Student: A histidine on a strand, with arginines nearby, marks the site on our target, an addiction module toxin of the HicA family. The binder is a nanobody.

Target sequence: MPKLKRISGEEAIKRLEKLGFKQIRRRGSHVVLKKQTSEGEIGCVVPLHKELAIGALRGILKQAKLTVEEFSKV

Starting binder: QVQLQESGGGLVQAGSSLRLACAATGSTANIVEIGWYRQAPGKQRGMVAIILLGDVPLYADSVKGRFTISRDNAKNTVYLQMNSLKPEDTATYYCHASSFDFDSDDDDDYDYWGQGTQVTVSS

Structure prediction before any mutation:
Amino acid sequence: MPKLKRISGEEAIKRLEKLGFKQIRRRGSHVVLKKQTSEGEIGCVVPLHKELAIGALRGILKQAKLTVEEFSKV
Amino acid sequence: QVQLQESGGGLVQAGSSLRLACAATGSTANIVEIGWYRQAPGKQRGMVAIILLGDVPLYADSVKGRFTISRDNAKNTVYLQMNSLKPEDTATYYCHASSFDFDSDDDDDYDYWGQGTQVTVSS
């Protein structure tokens, strides 16, 4: 099974955009992203750290309704 | 830990409005989203509306344009204004909050739920 690697906030945002998320708001040290699905909107909050903590990245994926596998393929 | 208390439910006729409130207390600093889910008997609990950190609202398509979520940071309270209510909006409405620490390597994310408040919309 793929494992999460430490990546930057900007790299996480790029991957989320490839998965259909759009940046909606950039405030201070965070970016909010949103995606329209067939049942409604989903979204997540990404800190603009040079290296995301693994726990933070897991939390982001949970908000985004993404598995580690889906996120790792992009 | 976070405690969530809902209020504002009730029995109303179709076309009416209700306003739900959810008061959050406890360790609220790491809340990254807060809002409302609902569950009708025999159905799965589903998102209605949430506010993300940075005051970005998200809505289920079934309530968009009729429901408005808002937050009063001074009172640590989130409101759901429900207009043009329909019988299919009948459900138990639960306040929900998610928290995690962006600066921690710990796998310590948490989901908090209120006890629920009943909304019943009759035709």

How does the binder meet that histidine?

Tutor: Its CDR3 loop covers the histidine, target H30, and a neighboring helix, while CDR2 lies along the target's strands. Numbering is sequential along each chain, not an antibody scheme. All structures and binding outcomes here are computed, with no experiments behind them. Each design mutates the baseline, the best binder so far, and only improvements are carried forward.

Student: Binder E33 hydrogen-bonds to target Q63, and binder D55 grazes target R25. Will the target be bound less tightly after E33->Q + D55->Y?

Tutor: Yes, less tightly, by prediction. Q33 keeps the bond and Y55 leans on target R25 and R27, but binder G54 loses its backbone bond to R25. The ring may disturb that arginine, though either mutation could be responsible.

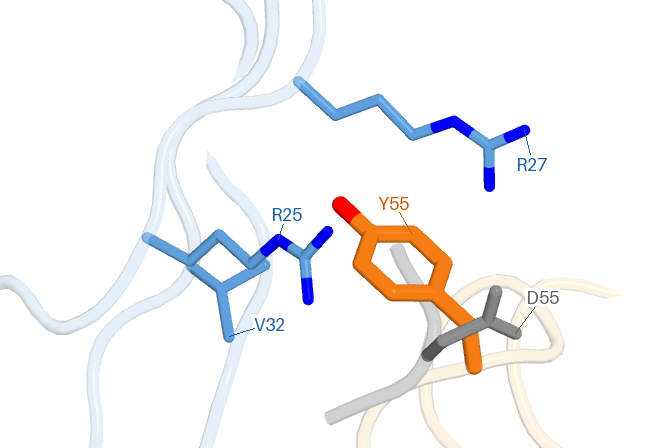
D55->Y beside target R25, R27 and V32, with the old side chain gray, the new one orange and target residues blue. Each close-up shows one of several predicted models, with close polar atoms joined by dashes; the discussion ignores those that don't recur across predictions.

Student: Binder F100 rests on target A56, G59 and I60, and binder F102 on target H30 and P47. Does F100->A + F102->G strengthen the hold?

Tutor: No, predicted binding stays roughly where it was. Both rings' contacts go, along with several polar links, but G102 bonds backbone to backbone with target A53. That and new packing elsewhere may compensate.

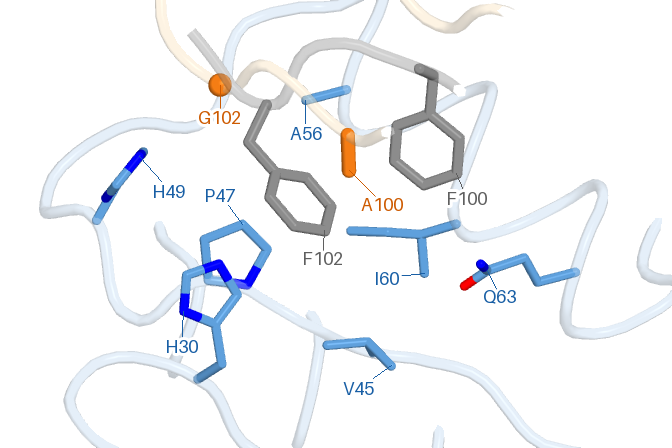
F100->A + F102->G near target H30, P47, A56 and I60.

Student: Would E33->S + S98->D compromise the hold? Binder E33 has that bond to target Q63, while S98 in CDR3 has no lasting contact.

Tutor: Unlikely; the hold is predicted to tighten, and this becomes the baseline. S33 only brushes target Q63, and D98 brushes target K62 and Q63. Binder D55 gains a backbone bond to target R25, and binder V56 reaches target I24. Moving a negative charge toward the lysine may help, but neither mutation can claim the credit alone.

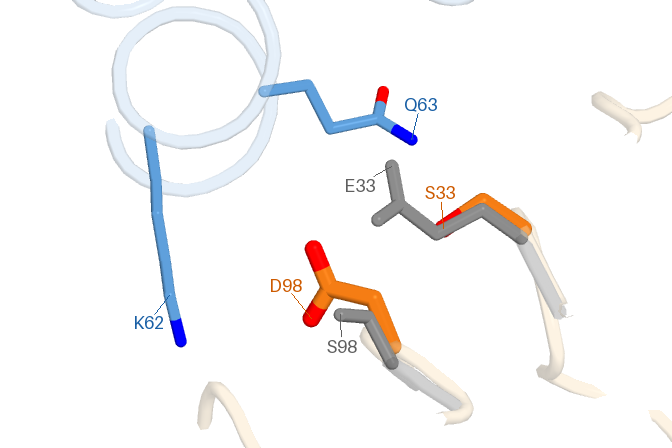
E33->S + S98->D beside target K62 and Q63.

Student: L53 in CDR2 lies against target H30 and V45. After L53->Y, does the binder attach better?

Tutor: No, about as before in the model, so leucine stays. Tyrosine keeps both contacts and adds target R27. There seems to be room for a ring here, but little reward.

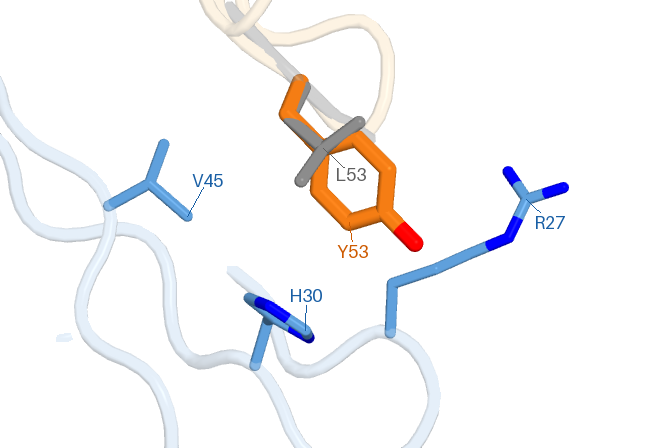
L53->Y with target R27, H30 and V45.

Student: Binder F100 now sits on target G59 and Q63. Will binding be less tight after F100->H?

Tutor: No, it is expected to be about equally tight. H100 settles on target A56, and binder F102 gains a backbone bond to target H49. As the earlier alanine suggests, this helix does not seem to require phenylalanine.

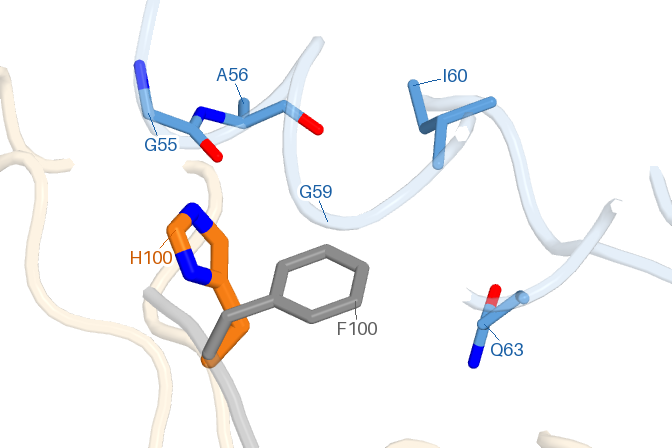
F100->H beside target A56, G59, I60 and Q63.

Student: Binder S33 grazes target Q63, and D107 in CDR3 forms a salt bridge with target R58. Does S33->K + D107->N strengthen binding?

Tutor: No, predicted binding gets weaker. K33 still only grazes Q63, and N107 trades the bridge for a faint touch on target G55. Together they make the binder more positive opposite an already basic helix, which may be the trouble.

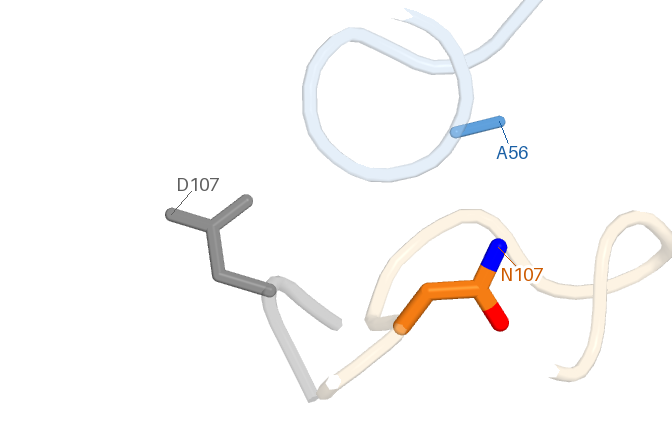
D107->N near target A56, with the old binder laid onto the new pose.

Student: L52 in CDR2 nestles against target V32, G43 and C44. Would L52->F compromise the hold?

Tutor: Yes, the prediction is a weaker hold. F52 adds target V45, but binder L53 loses that same contact, and binder D55 and D61 lose backbone bonds to target R25 and E39, respectively. The larger ring probably nudges the binder out of place.

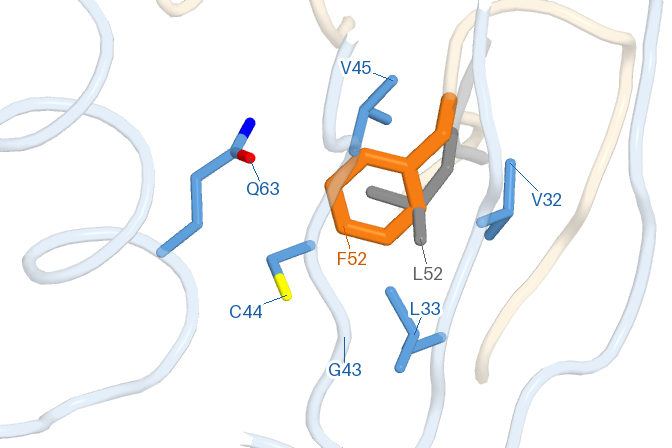
L52->F among target V32, G43, C44 and V45.

Student: D109 in CDR3 makes a salt bridge with target K62. Does the binder attach better after D109->S?

Tutor: No, modelled attachment is about as before. Serine only skims the lysine. Binder D111 also pairs with K62, which may make this bridge dispensable.

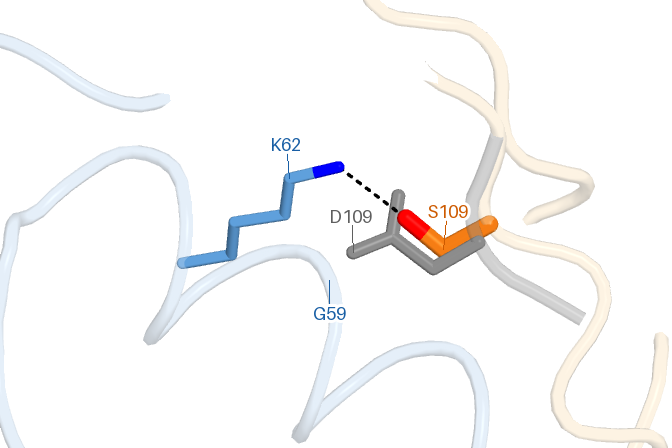
D109->S beside target G59 and K62.

Student: Take binder L52 again, on target V32, G43 and C44, along with binder Y59, whose backbone pairs with target E41. Will the target be bound less tightly after L52->R + Y59->I?

Tutor: Yes, far less tightly, by prediction. No reliable placement emerges, so there are no new contacts to read. A long, charged arginine plausibly cannot fit the leucine's snug, nonpolar spot, although I59 may contribute.

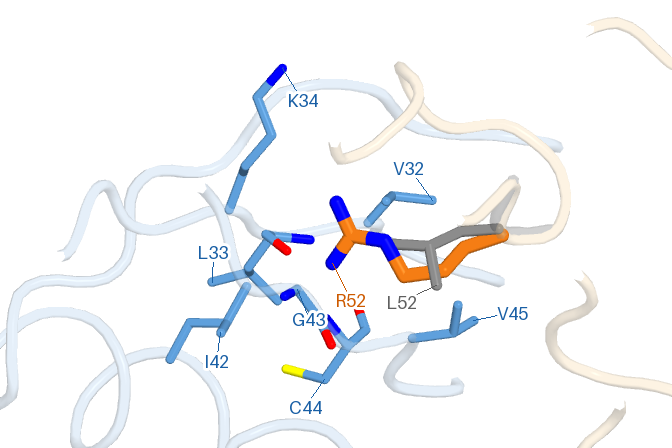
L52->R near target V32, G43, C44 and V45, with the variant laid onto the earlier design's pose.

Student: In CDR3, D105 forms a salt bridge with target R6, and D106 just reaches target G55. Does D105->S + D106->N strengthen the hold?

Tutor: No, computed binding stays roughly level. The bridge fades to a light touch, N106 makes no lasting contact, and binder D103 loses a hydrogen bond to target H49. Binder F102 shifts from target V45 to H49, while the binder's own V32 picks up V45, so repacking may offset the losses.

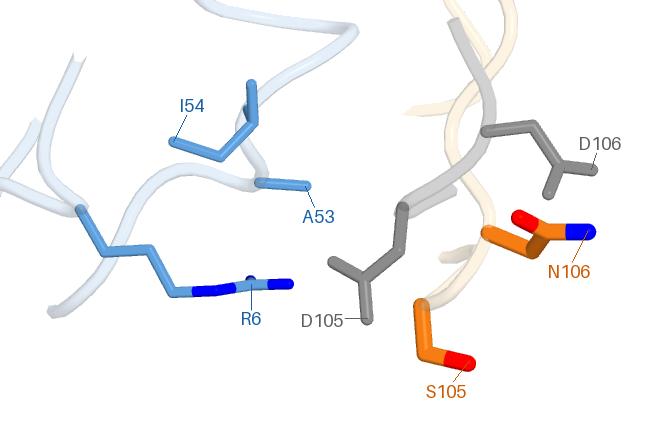
D105->S + D106->N near target R6, A53 and I54.

Student: Binder L53 touches target H30 and V45, and binder Y59 has its backbone bonds to target E41. Would L53->V + Y59->Q compromise the hold?

Tutor: Yes, that is the prediction. The shorter V53 keeps V45 but misses H30. Q59 preserves the backbone bonds, yet binder K64 loses its salt bridge to E41, and both CDR3 phenylalanines shift their packing. Either leucine's reach or tyrosine's bulk might help seat the binder.

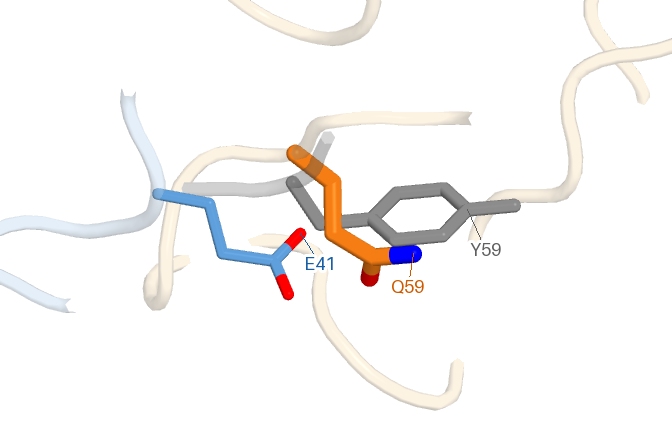
Y59->Q beside target E41.

Student: Binder F102 lies on target H30, V45 and P47, while binder S104 brushes target A53, G55 and A56. After F102->W + S104->I, is attachment better?

Tutor: No, it is predicted to be much the same. W102 hydrogen-bonds to H30 and reaches target A56 and I60, but leaves V45. I104 only grazes A53. With designs carrying glycine or tryptophan at binder position 102 both holding level, this stretch looks adaptable.

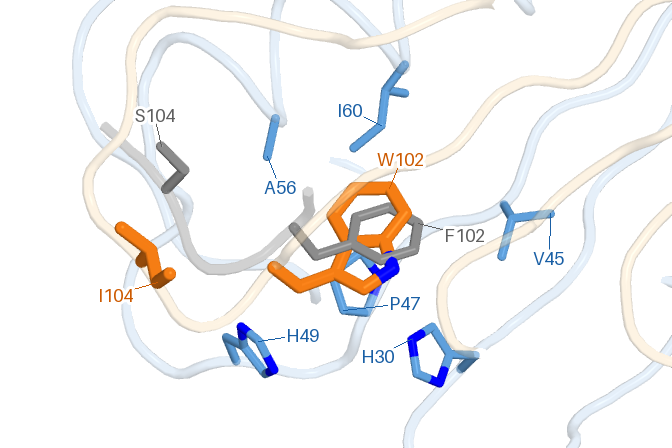
F102->W + S104->I near target H30, P47, A56 and I60.

Student: P57 in CDR2 lightly touches target K34 and E41, and D108 in CDR3 has no stable partner. Will binding be less tight after P57->A + D108->N?

Tutor: No, it is predicted to be tighter, and both mutations enter the baseline. The backbone of A57 hydrogen-bonds to target K34, while N108 still lacks a partner. Binder S104 also gains backbone bonds to target G55 and A56. Proline restricts the backbone, so replacing it may let CDR2 settle against the strand, though this design alone cannot separate the two mutations.

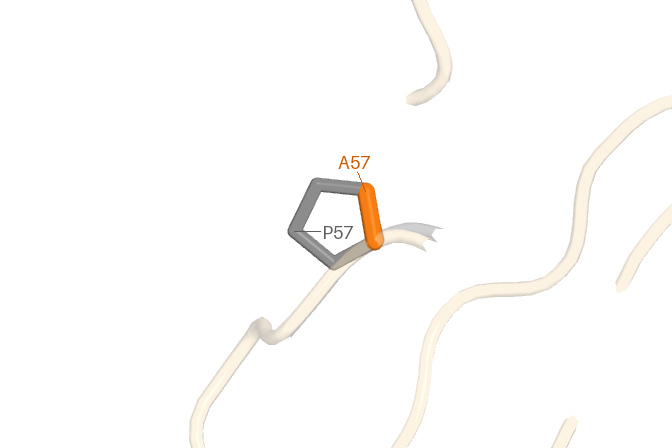
P57->A, with no target residue close enough to be drawn.

Student: G54 in CDR2 bonds through its backbone to target R25. Does G54->F strengthen the hold?

Tutor: Yes, it strengthens predicted binding and joins the baseline. F54 keeps the backbone bond and lays its ring against target R27, H30 and V32. It probably covers surface that glycine leaves bare, since an aromatic ring suits valine and the flat faces of arginine and histidine. That seems to outweigh some packing lost elsewhere, including binder L52 on target V32.

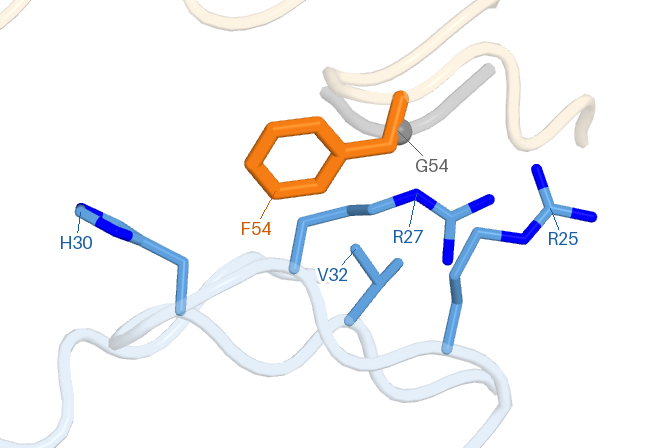
G54->F among target R25, R27, H30 and V32.

Student: Binder D98 skims target K62 and Q63, and binder D107 has its bridge to target R58. Would D98->N + D107->F compromise the hold?

Tutor: Unlikely; the modelled hold stays about the same. N98 grazes only Q63, and F107 rests against R58. Packing on the arginine may substitute for pairing with its charge, and neither acid appears essential in this baseline.

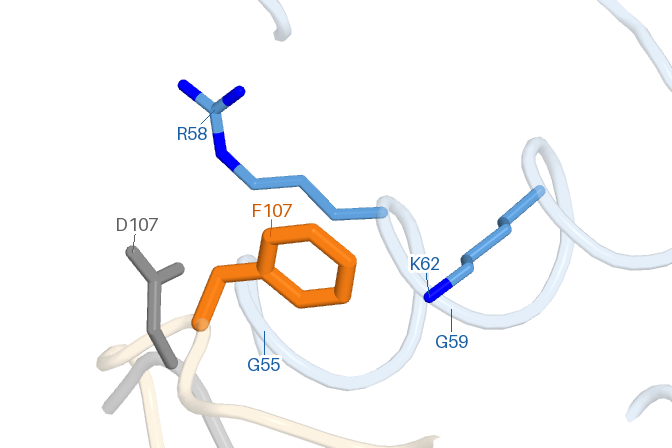
D107->F beside target G55, R58, G59 and K62.

Student: Binder Y59 still pairs with target E41. Binder D105 now bridges to target R6, touches A53 and bonds to the target backbone at I54 and G55. Does the binder attach better after Y59->H + D105->P?

Tutor: No, it is expected to attach less well. H59 keeps the backbone bonds, but P105 has no lasting contact, and binder S104 loses its bond to target G55. Proline has no backbone NH to donate and may bend the loop away. Losing the tyrosine could also cost something.

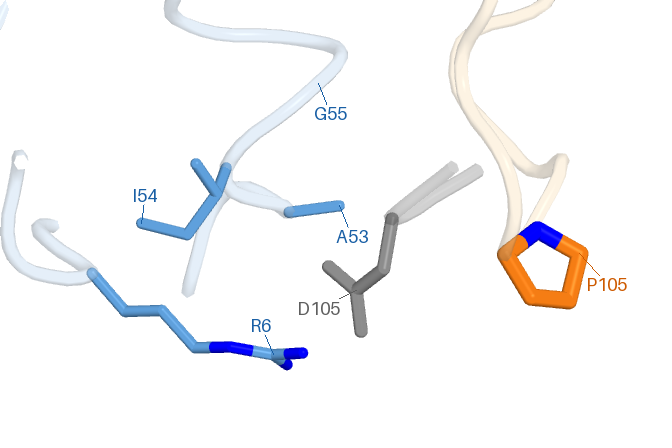
D105->P near target R6, A53, I54 and G55.

Student: Binder L52 now rests on target G43, and binder F54 covers target R27, H30 and V32 while bonding to R25. Will the target be bound less tightly after L52->Q + F54->L?

Tutor: Yes, far less tightly in the model. Q52 hydrogen-bonds to the backbone of target G43 and reaches V45. L54 touches target R25, R26, R27 and V32, but not H30. These contacts hardly explain so large a drop. Burying a polar amide and removing the ring from the histidine are both plausible costs.

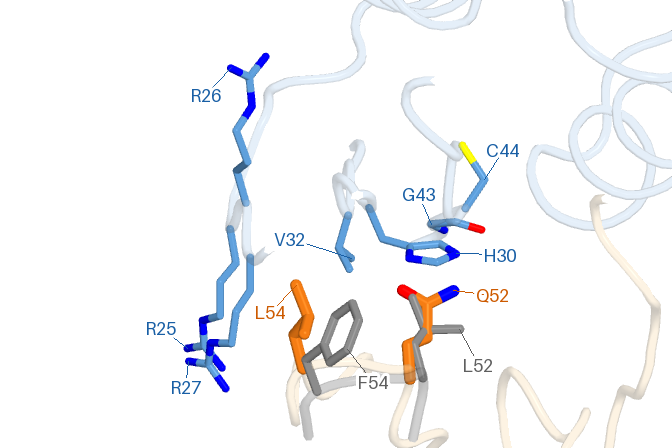
L52->Q + F54->L among target R25, R27, H30, V32 and G43.

Student: Binder N108 now brushes target G55. Does restoring the aspartate, N108->D, strengthen binding?

Tutor: No, predicted binding stays roughly where it was, so N108 remains. D108 has no stable contact, binder D105 loses its backbone bond to target G55, and binder D107 loses its bridge to target R58. Since the reversal matters so little, P57->A probably accounts for the gain from that earlier pair.

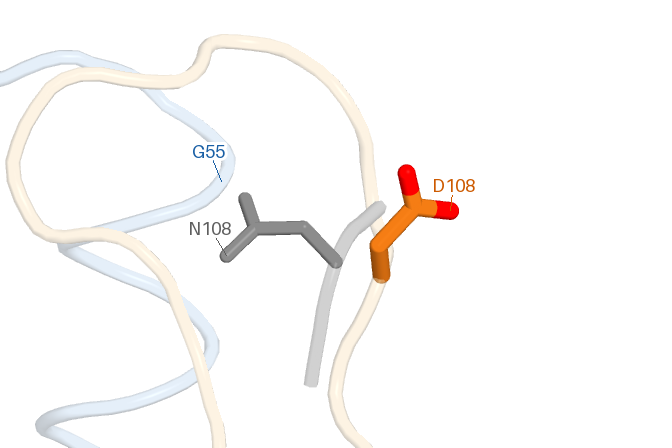
N108->D near target G55.

Student: Which design comes out best overall?

Tutor: The one carrying E33->S + G54->F + P57->A + S98->D + D108->N. It is predicted to bind far better than the starting binder, with a confidently modelled interface.

Final binder: QVQLQESGGGLVQAGSSLRLACAATGSTANIVSIGWYRQAPGKQRGMVAIILLFDVALYADSVKGRFTISRDNAKNTVYLQMNSLKPEDTATYYCHADSFDFDSDDDNDYDYWGQGTQVTVSS

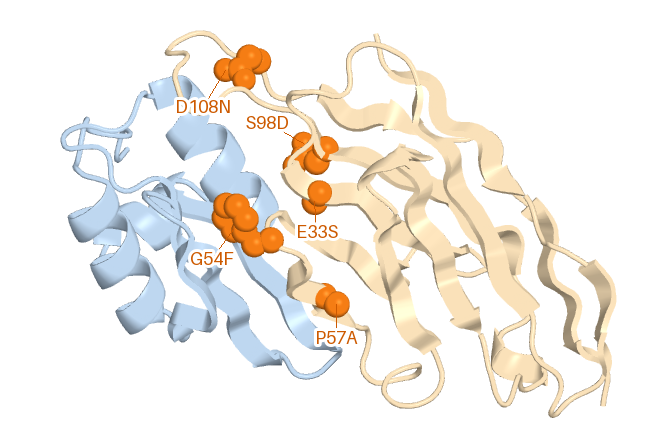
The whole final complex, with the target pale blue, the binder pale orange and side chains that differ from the start as orange spheres.

Student: So what does this target want from a binder?

Tutor: The predictions favor a CDR2 fitted closely to the target's strands. On the binder, that means leucine at 52 against target G43, leucine or tyrosine at 53, an aromatic ring at 54 over target R27, H30 and V32, and alanine in place of proline at 57. Binder V56 and L58 add nonpolar packing, while Y59, D61 and K64 secure the stretch around target E39 and E41.

In CDR3, they favor backbone bonds from binder positions 104 and 105 to the start of the target helix, with acidic side chains facing target R6, R58 and K62. Individual salt bridges and the rings at binder 100 and 102 appear replaceable. A small serine at binder 33 is favored in combination with aspartate at 98.

They argue against a bulky, polar or charged replacement for binder L52. Replacing binder Y59, or introducing K33, V53, Y55 or P105, also looks risky, although each of those appears only alongside another mutation.